Biochemist: The target is an LSM domain-containing protein from Clostridia.

Target sequence: MINIWKYADAENIRIVSTSGNIYTGNVLSIDDAEEMDNAKEDEINIETSDGKVICLKPSEIQNIEQLQ

Starting minibinder: GSESEVGSPEKAEEILEALKKRIEILEKEEKKLSGKEKSILIRARIIYALLSEAKDPNSLKVLSKDGLKILKEIRKILN

Predicted complex (target, then binder):
Amino acid sequence: MINIWKYADAENIRIVSTSGNIYTGNVLSIDDAEEMDNAKEDEINIETSDGKVICLKPSEIQNIEQLQ
Amino acid sequence: GSESEVGSPEKAEEILEALKKRIEILEKEEKKLSGKEKSILIRARIIYALLSEAKDPNSLKVLSKDGLKILKEIRKILN
Repeated sequence: MINIWKYADAENIRIVSTSGNIYTGNVLSIDDAEEMDNAKEDEINIETSDGKVICLKPSEIQNIEQLQ
Repeated sequence: GSESEVGSPEKAEEILEALKKRIEILEKEEKKLSGKEKSILIRARIIYALLSEAKDPNSLKVLSKDGLKILKEIRKILN
């Protein structure tokens, strides 16, 4: 199980999604399922260098790591 | 894939509901907030109002990002 909260304030992370996409950037925020919607998973919001913010659930993440 | 980009009307609605809930909590404790915490409450109210009115895709994207950032600040106040 991927623990996205480990990365709540992380910079320079890489996420490989289960769909095969690779995202590199900084964590903007984590959406707590209780805060956003009681029925949803938590979500990690990553801001990539092009200014997009990509939202991923733990179930959509194959791998997450902090780069040096 | 299944992952999504922040800036959709659906995500904006989720952010608005989270903001509303958190603003109500902060307003109940307003007398106990520090000056910095009151500033966060004021900014949260402004972002809520602007995001509620946003219609164009660029405004939705920018204000949703601001909303997520202020929700992070509020989380620090509440726990």

Structural biologist: Every structure and binding effect here, however believable, is computed rather than measured.

Biochemist: Tighter or looser binding after E5->K in the binder?

Structural biologist: Looser, by prediction. This reverses a charge in the binder's N-terminal loop, but neither version docks convincingly, so the comparison is uncertain. The starting sequence remains the working design.

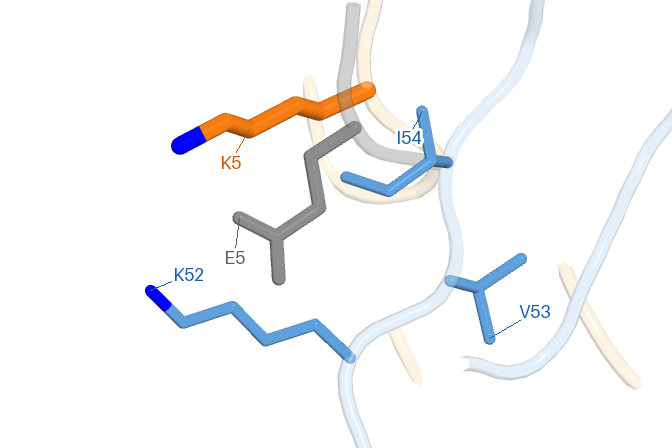
E5->K near target K52, V53 and I54, with the old side chain gray, the new one orange and target residues blue. These views use one predicted model apiece and draw its polar contacts as dashes; some don't hold up in repeat predictions, and the text doesn't count them.

Biochemist: Should R75->Y be considered a gain-of-binding variant?

Structural biologist: No, predicted binding is about neutral. An aromatic ring replaces a positive charge in helix 3, the placement stays unreliable, and the arginine is retained.

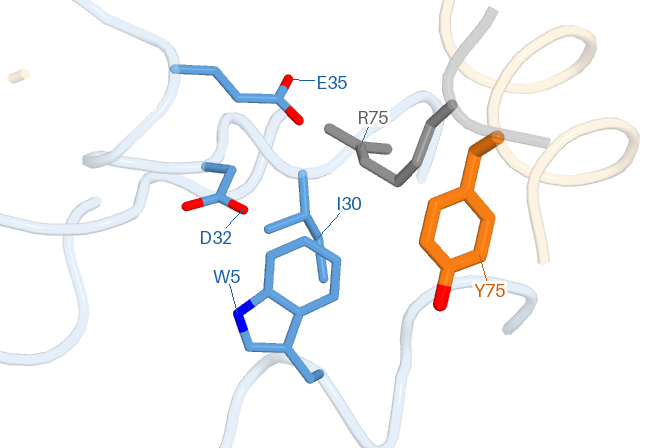
R75->Y with target W5, I30, D32 and E35.

Biochemist: So if I introduce K61->D, does binding go down?

Structural biologist: Yes, it is predicted to drop, so K61 stays. Helix 3 trades a long cation for a short anion, but without a trustworthy complex I cannot say why that matters.

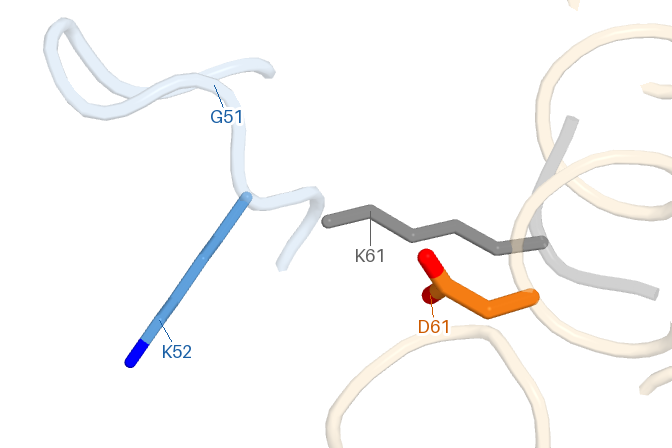
K61->D with target G51 and K52.

Biochemist: Would R75->E be worth keeping for binding?

Structural biologist: No, modelled binding declines. An acidic target might disfavor extra negative charge, though there are still no dependable contacts to check.

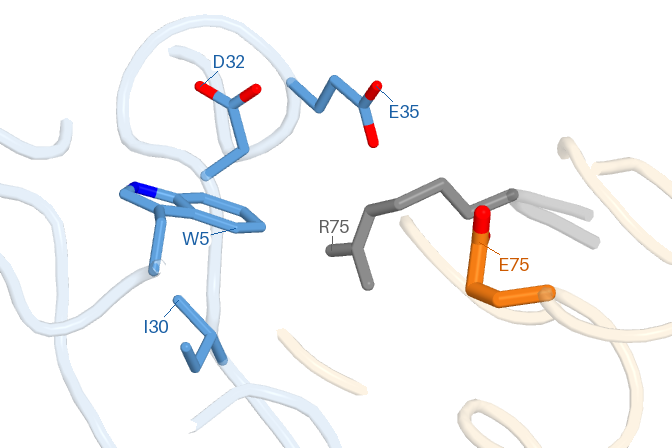
R75->E with target W5, I30, D32 and E35.

Biochemist: Does the E5->Y variant bind less or more avidly than the working design?

Structural biologist: Less avidly, the prediction says. Like lysine, tyrosine leaves the docking unresolved, and the glutamate stays.

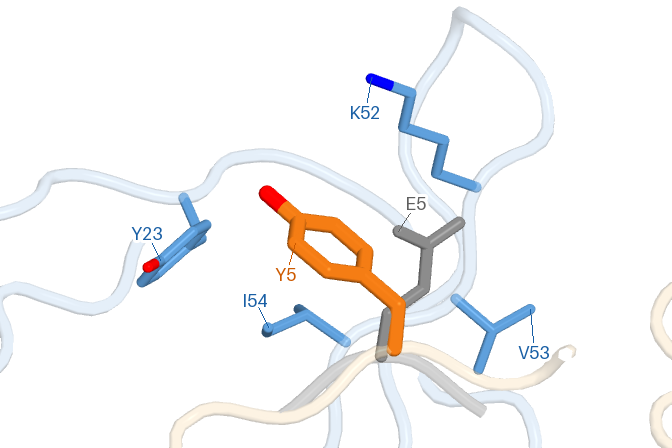
E5->Y with target Y23, K52, V53 and I54.

Biochemist: How does E3->P alter recognition of the target?

Structural biologist: Predicted recognition worsens, so it is set aside. Proline stiffens the loop and removes a hydrogen-bonding side chain, but with both placements uncertain, any cause is a guess.

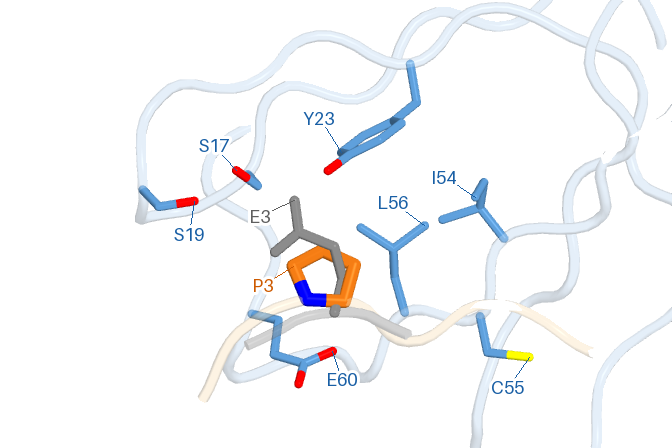
E3->P with target S17, S19, Y23, L56 and E60.

Biochemist: Tighter or looser after A18->M?

Structural biologist: Far tighter in the prediction, and a well-defined complex appears. M18, in helix 1, rests against target D31, E35 and M36. Its long, flexible, nonpolar side chain probably reaches a surface that alanine cannot, settling the helix. This becomes the working design.

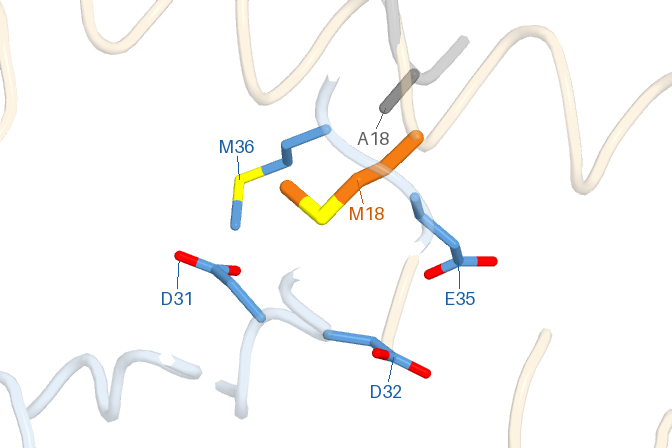
A18->M with target D31, D32, E35 and M36.

Biochemist: Is K65->Y a gain-of-binding variant?

Structural biologist: No, it is predicted to lose a great deal. K65, in helix 3, lies against target E47 and V53, forming a salt bridge with E47 and a hydrogen bond to the G51 backbone. Tyrosine keeps the packing, adds target L28 and hydrogen-bonds to E47, but gives up the salt bridge and backbone bond, which probably matter more. Elsewhere, binder V6 and E17 gain packing while R22 and L68 lose some. Lysine stays.

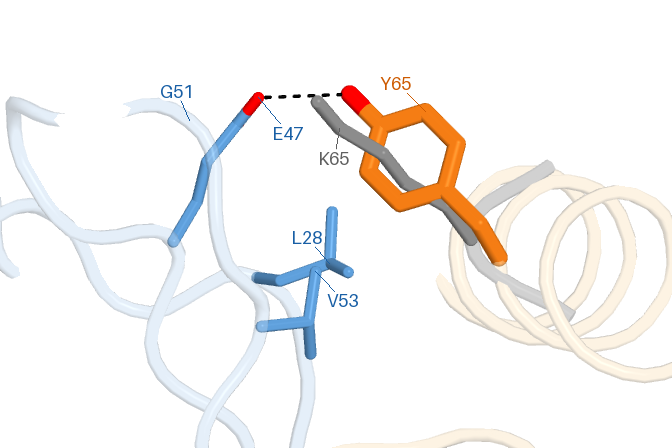
K65->Y with target L28, E47, G51 and V53.

Biochemist: If I introduce K11->F, does binding go down?

Structural biologist: Yes, it plunges in the model, so we keep K11. From helix 1, that lysine bridges to target D31 and E43, hydrogen-bonds to N45 and touches C55. Phenylalanine offers neither charge nor a side-chain donor, which likely explains why the variant no longer docks reliably.

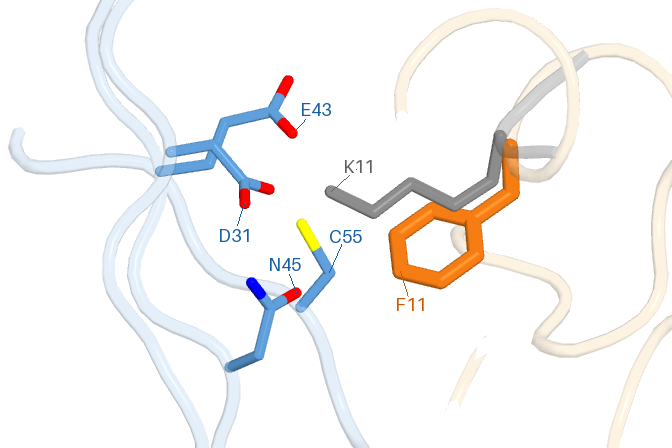
K11->F laid onto the earlier design's pose, with target D31, E43, N45 and C55.

Biochemist: Would K65->W be worth adopting?

Structural biologist: No, predicted binding declines steeply, and the placement becomes uncertain. With both aromatics faring badly, I infer that the site at target E47 and G51 prefers a slender, positive side chain.

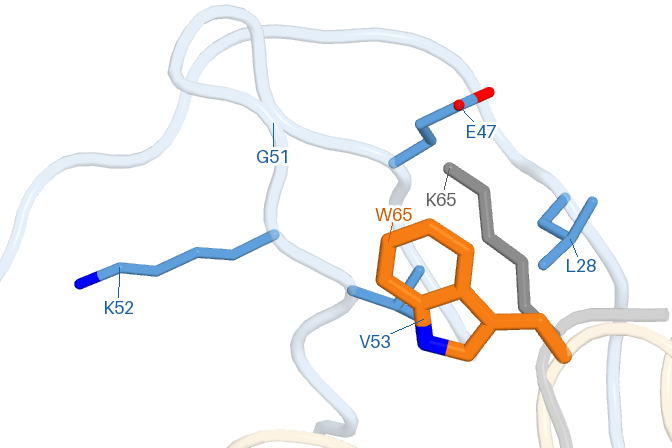
K65->W with target L28, E47, G51, K52 and V53.

Biochemist: Does E5->H bind less or more avidly than the working design?

Structural biologist: Much less avidly, as computed, so it is dropped. Binder E5 leans on target K52, whereas histidine yields no credible complex. Opposite charges may help here, although the model shows packing and no salt bridge.

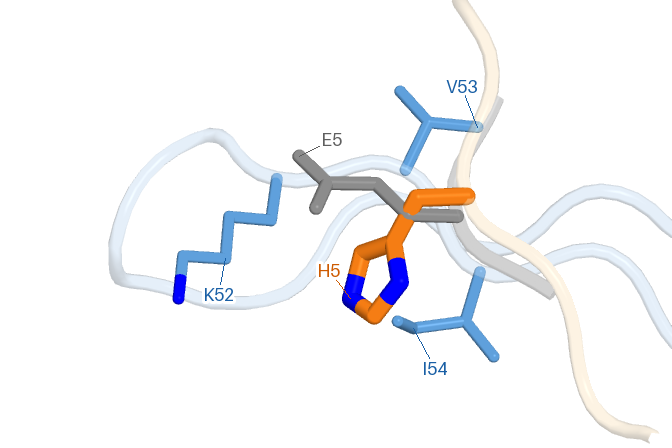
E5->H with target K52, V53 and I54.

Biochemist: How does V6->D alter recognition?

Structural biologist: It worsens sharply in the prediction, and valine stays. Binder V6 nestles against target V53, and their backbones hydrogen-bond, tying the loop to a target strand. With aspartate the docking is unresolved, presumably because a charge suits that nonpolar contact poorly.

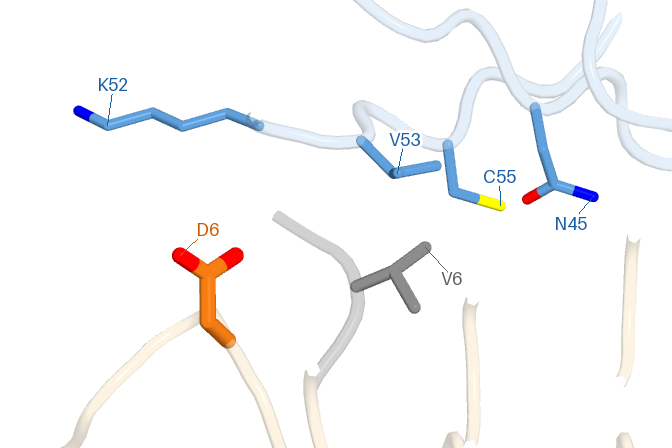
V6->D laid onto the earlier design's pose, with target N45, K52, V53 and C55.

Biochemist: Tighter or looser after V6->I?

Structural biologist: Neither, really, by prediction. Isoleucine preserves both interactions with target V53 and also reaches C55, while binder L68 loses touch with target S29. Either branched hydrophobe seems to serve, and the working design keeps valine.

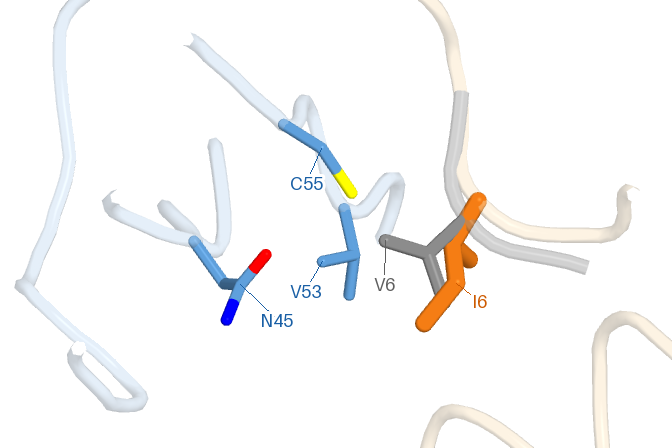
V6->I with target N45, V53 and C55.

Biochemist: Should E5->M count as a gain of binding?

Structural biologist: No, the predicted loss is large, with no dependable placement. Methionine has the length to lie along target K52, so packing alone seems insufficient. Every replacement tried here removes the negative charge, which suggests that it matters. E5 stays.

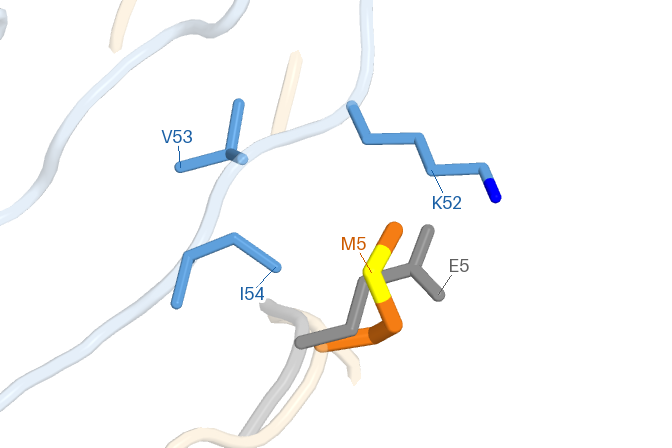
E5->M with target K52, V53 and I54.

Biochemist: So if I introduce E17->Q, does binding go down?

Structural biologist: No, it is predicted to go up. In helix 1, E17 packs against target D37 and hydrogen-bonds to its backbone, but brings two negative charges together. Glutamine keeps those contacts, removes the likely repulsion and adds another hydrogen bond to D37. Binder K21 loses its bond to the target E35 backbone, apparently an affordable cost. Q17 joins M18 in the working design.

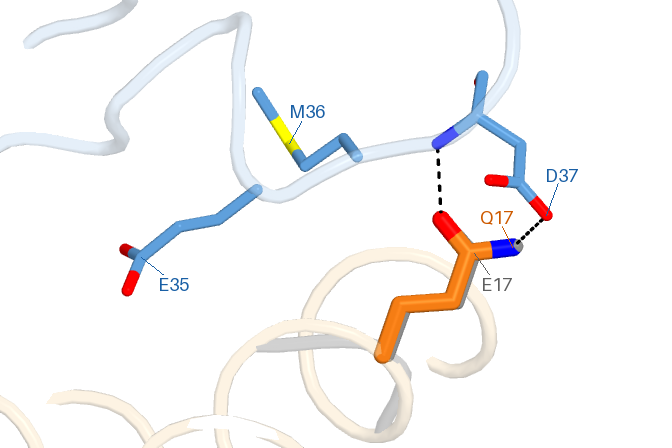
E17->Q with target E35, M36 and D37.

Biochemist: Would E14->K be worth keeping?

Structural biologist: Yes, modelled binding improves, and it is carried forward. Both side chains reach from helix 1 to target M36, but glutamate sits unfavorably near target E43, while lysine forms a salt bridge with it. That seems to outweigh the nearby positive charge of target K57 and the lost contact between binder L68 and target S29.

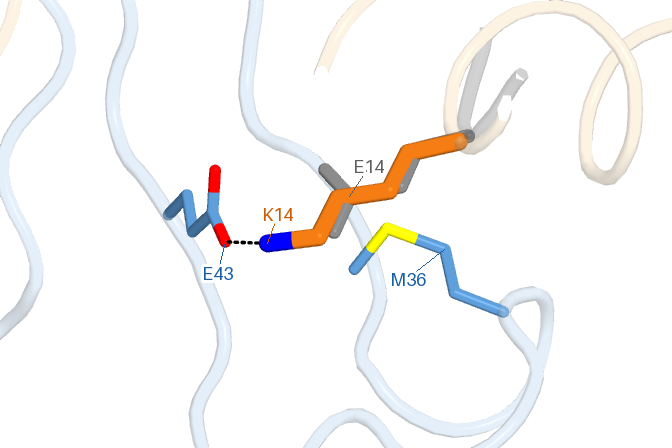
E14->K with target M36 and E43.

Biochemist: Does K72->E bind less or more avidly than the working design?

Structural biologist: More avidly, the prediction says, so it is kept. K72, in helix 3, only grazes target A8, D9, V27 and L28, and the glutamate ends up close to the similarly charged D9. The contacts do not explain this gain.

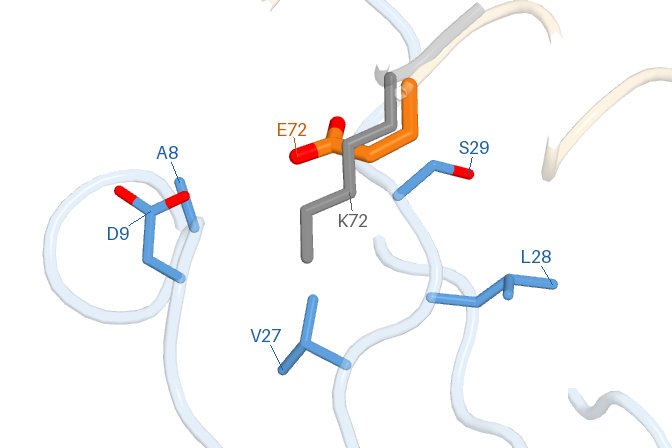
K72->E with target A8, D9, V27, L28 and S29.

Biochemist: Which design is best overall?

Structural biologist: The one carrying E14->K + E17->Q + A18->M + K72->E. It has a well-defined modelled interface and is predicted to bind far better than the start.

Final sequence: GSESEVGSPEKAEKILQMLKKRIEILEKEEKKLSGKEKSILIRARIIYALLSEAKDPNSLKVLSKDGLKILEEIRKILN

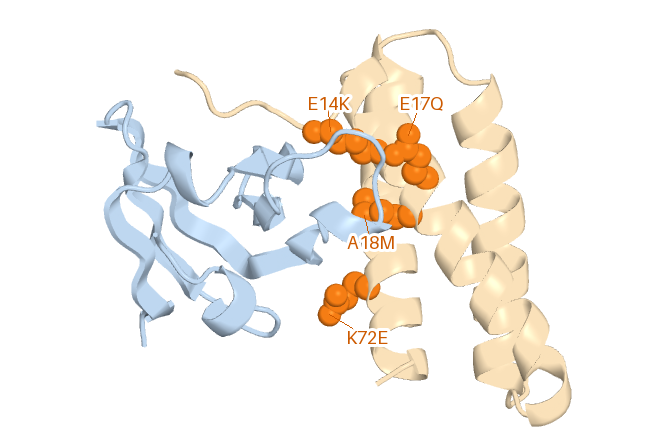
The whole final complex, with the target pale blue, the binder pale orange and side chains that differ from the start as orange spheres.

Biochemist: What does this target want from a binder?

Structural biologist: The predictions favor a nonpolar anchor supported by complementary charges. On helix 1, that means methionine at 18 against target D31, E35 and M36, lysines at 11 and 14 for the acidic patch around target E43, and a neutral amide at 17 beside target D37. On helix 3, they favor lysine at 65 for target E47 and, for unclear reasons, glutamate at 72.

The binder's N-terminal loop runs along a target strand and does best with glutamate at 5, by target K52, and valine or isoleucine at 6, on target V53. In the final model, binder E3 also hydrogen-bonds to target S17, S19, N21 and Y23, while binder R22 and R75 form salt bridges with target E35 and D9 respectively. Binder L68 and K69 cover target L28, though no step tests them.

The predictions argue against aromatics at binder positions 11 and 65, aspartate at 6, losing the acid at 5, and acids at 14 and 17, where they face the target's own.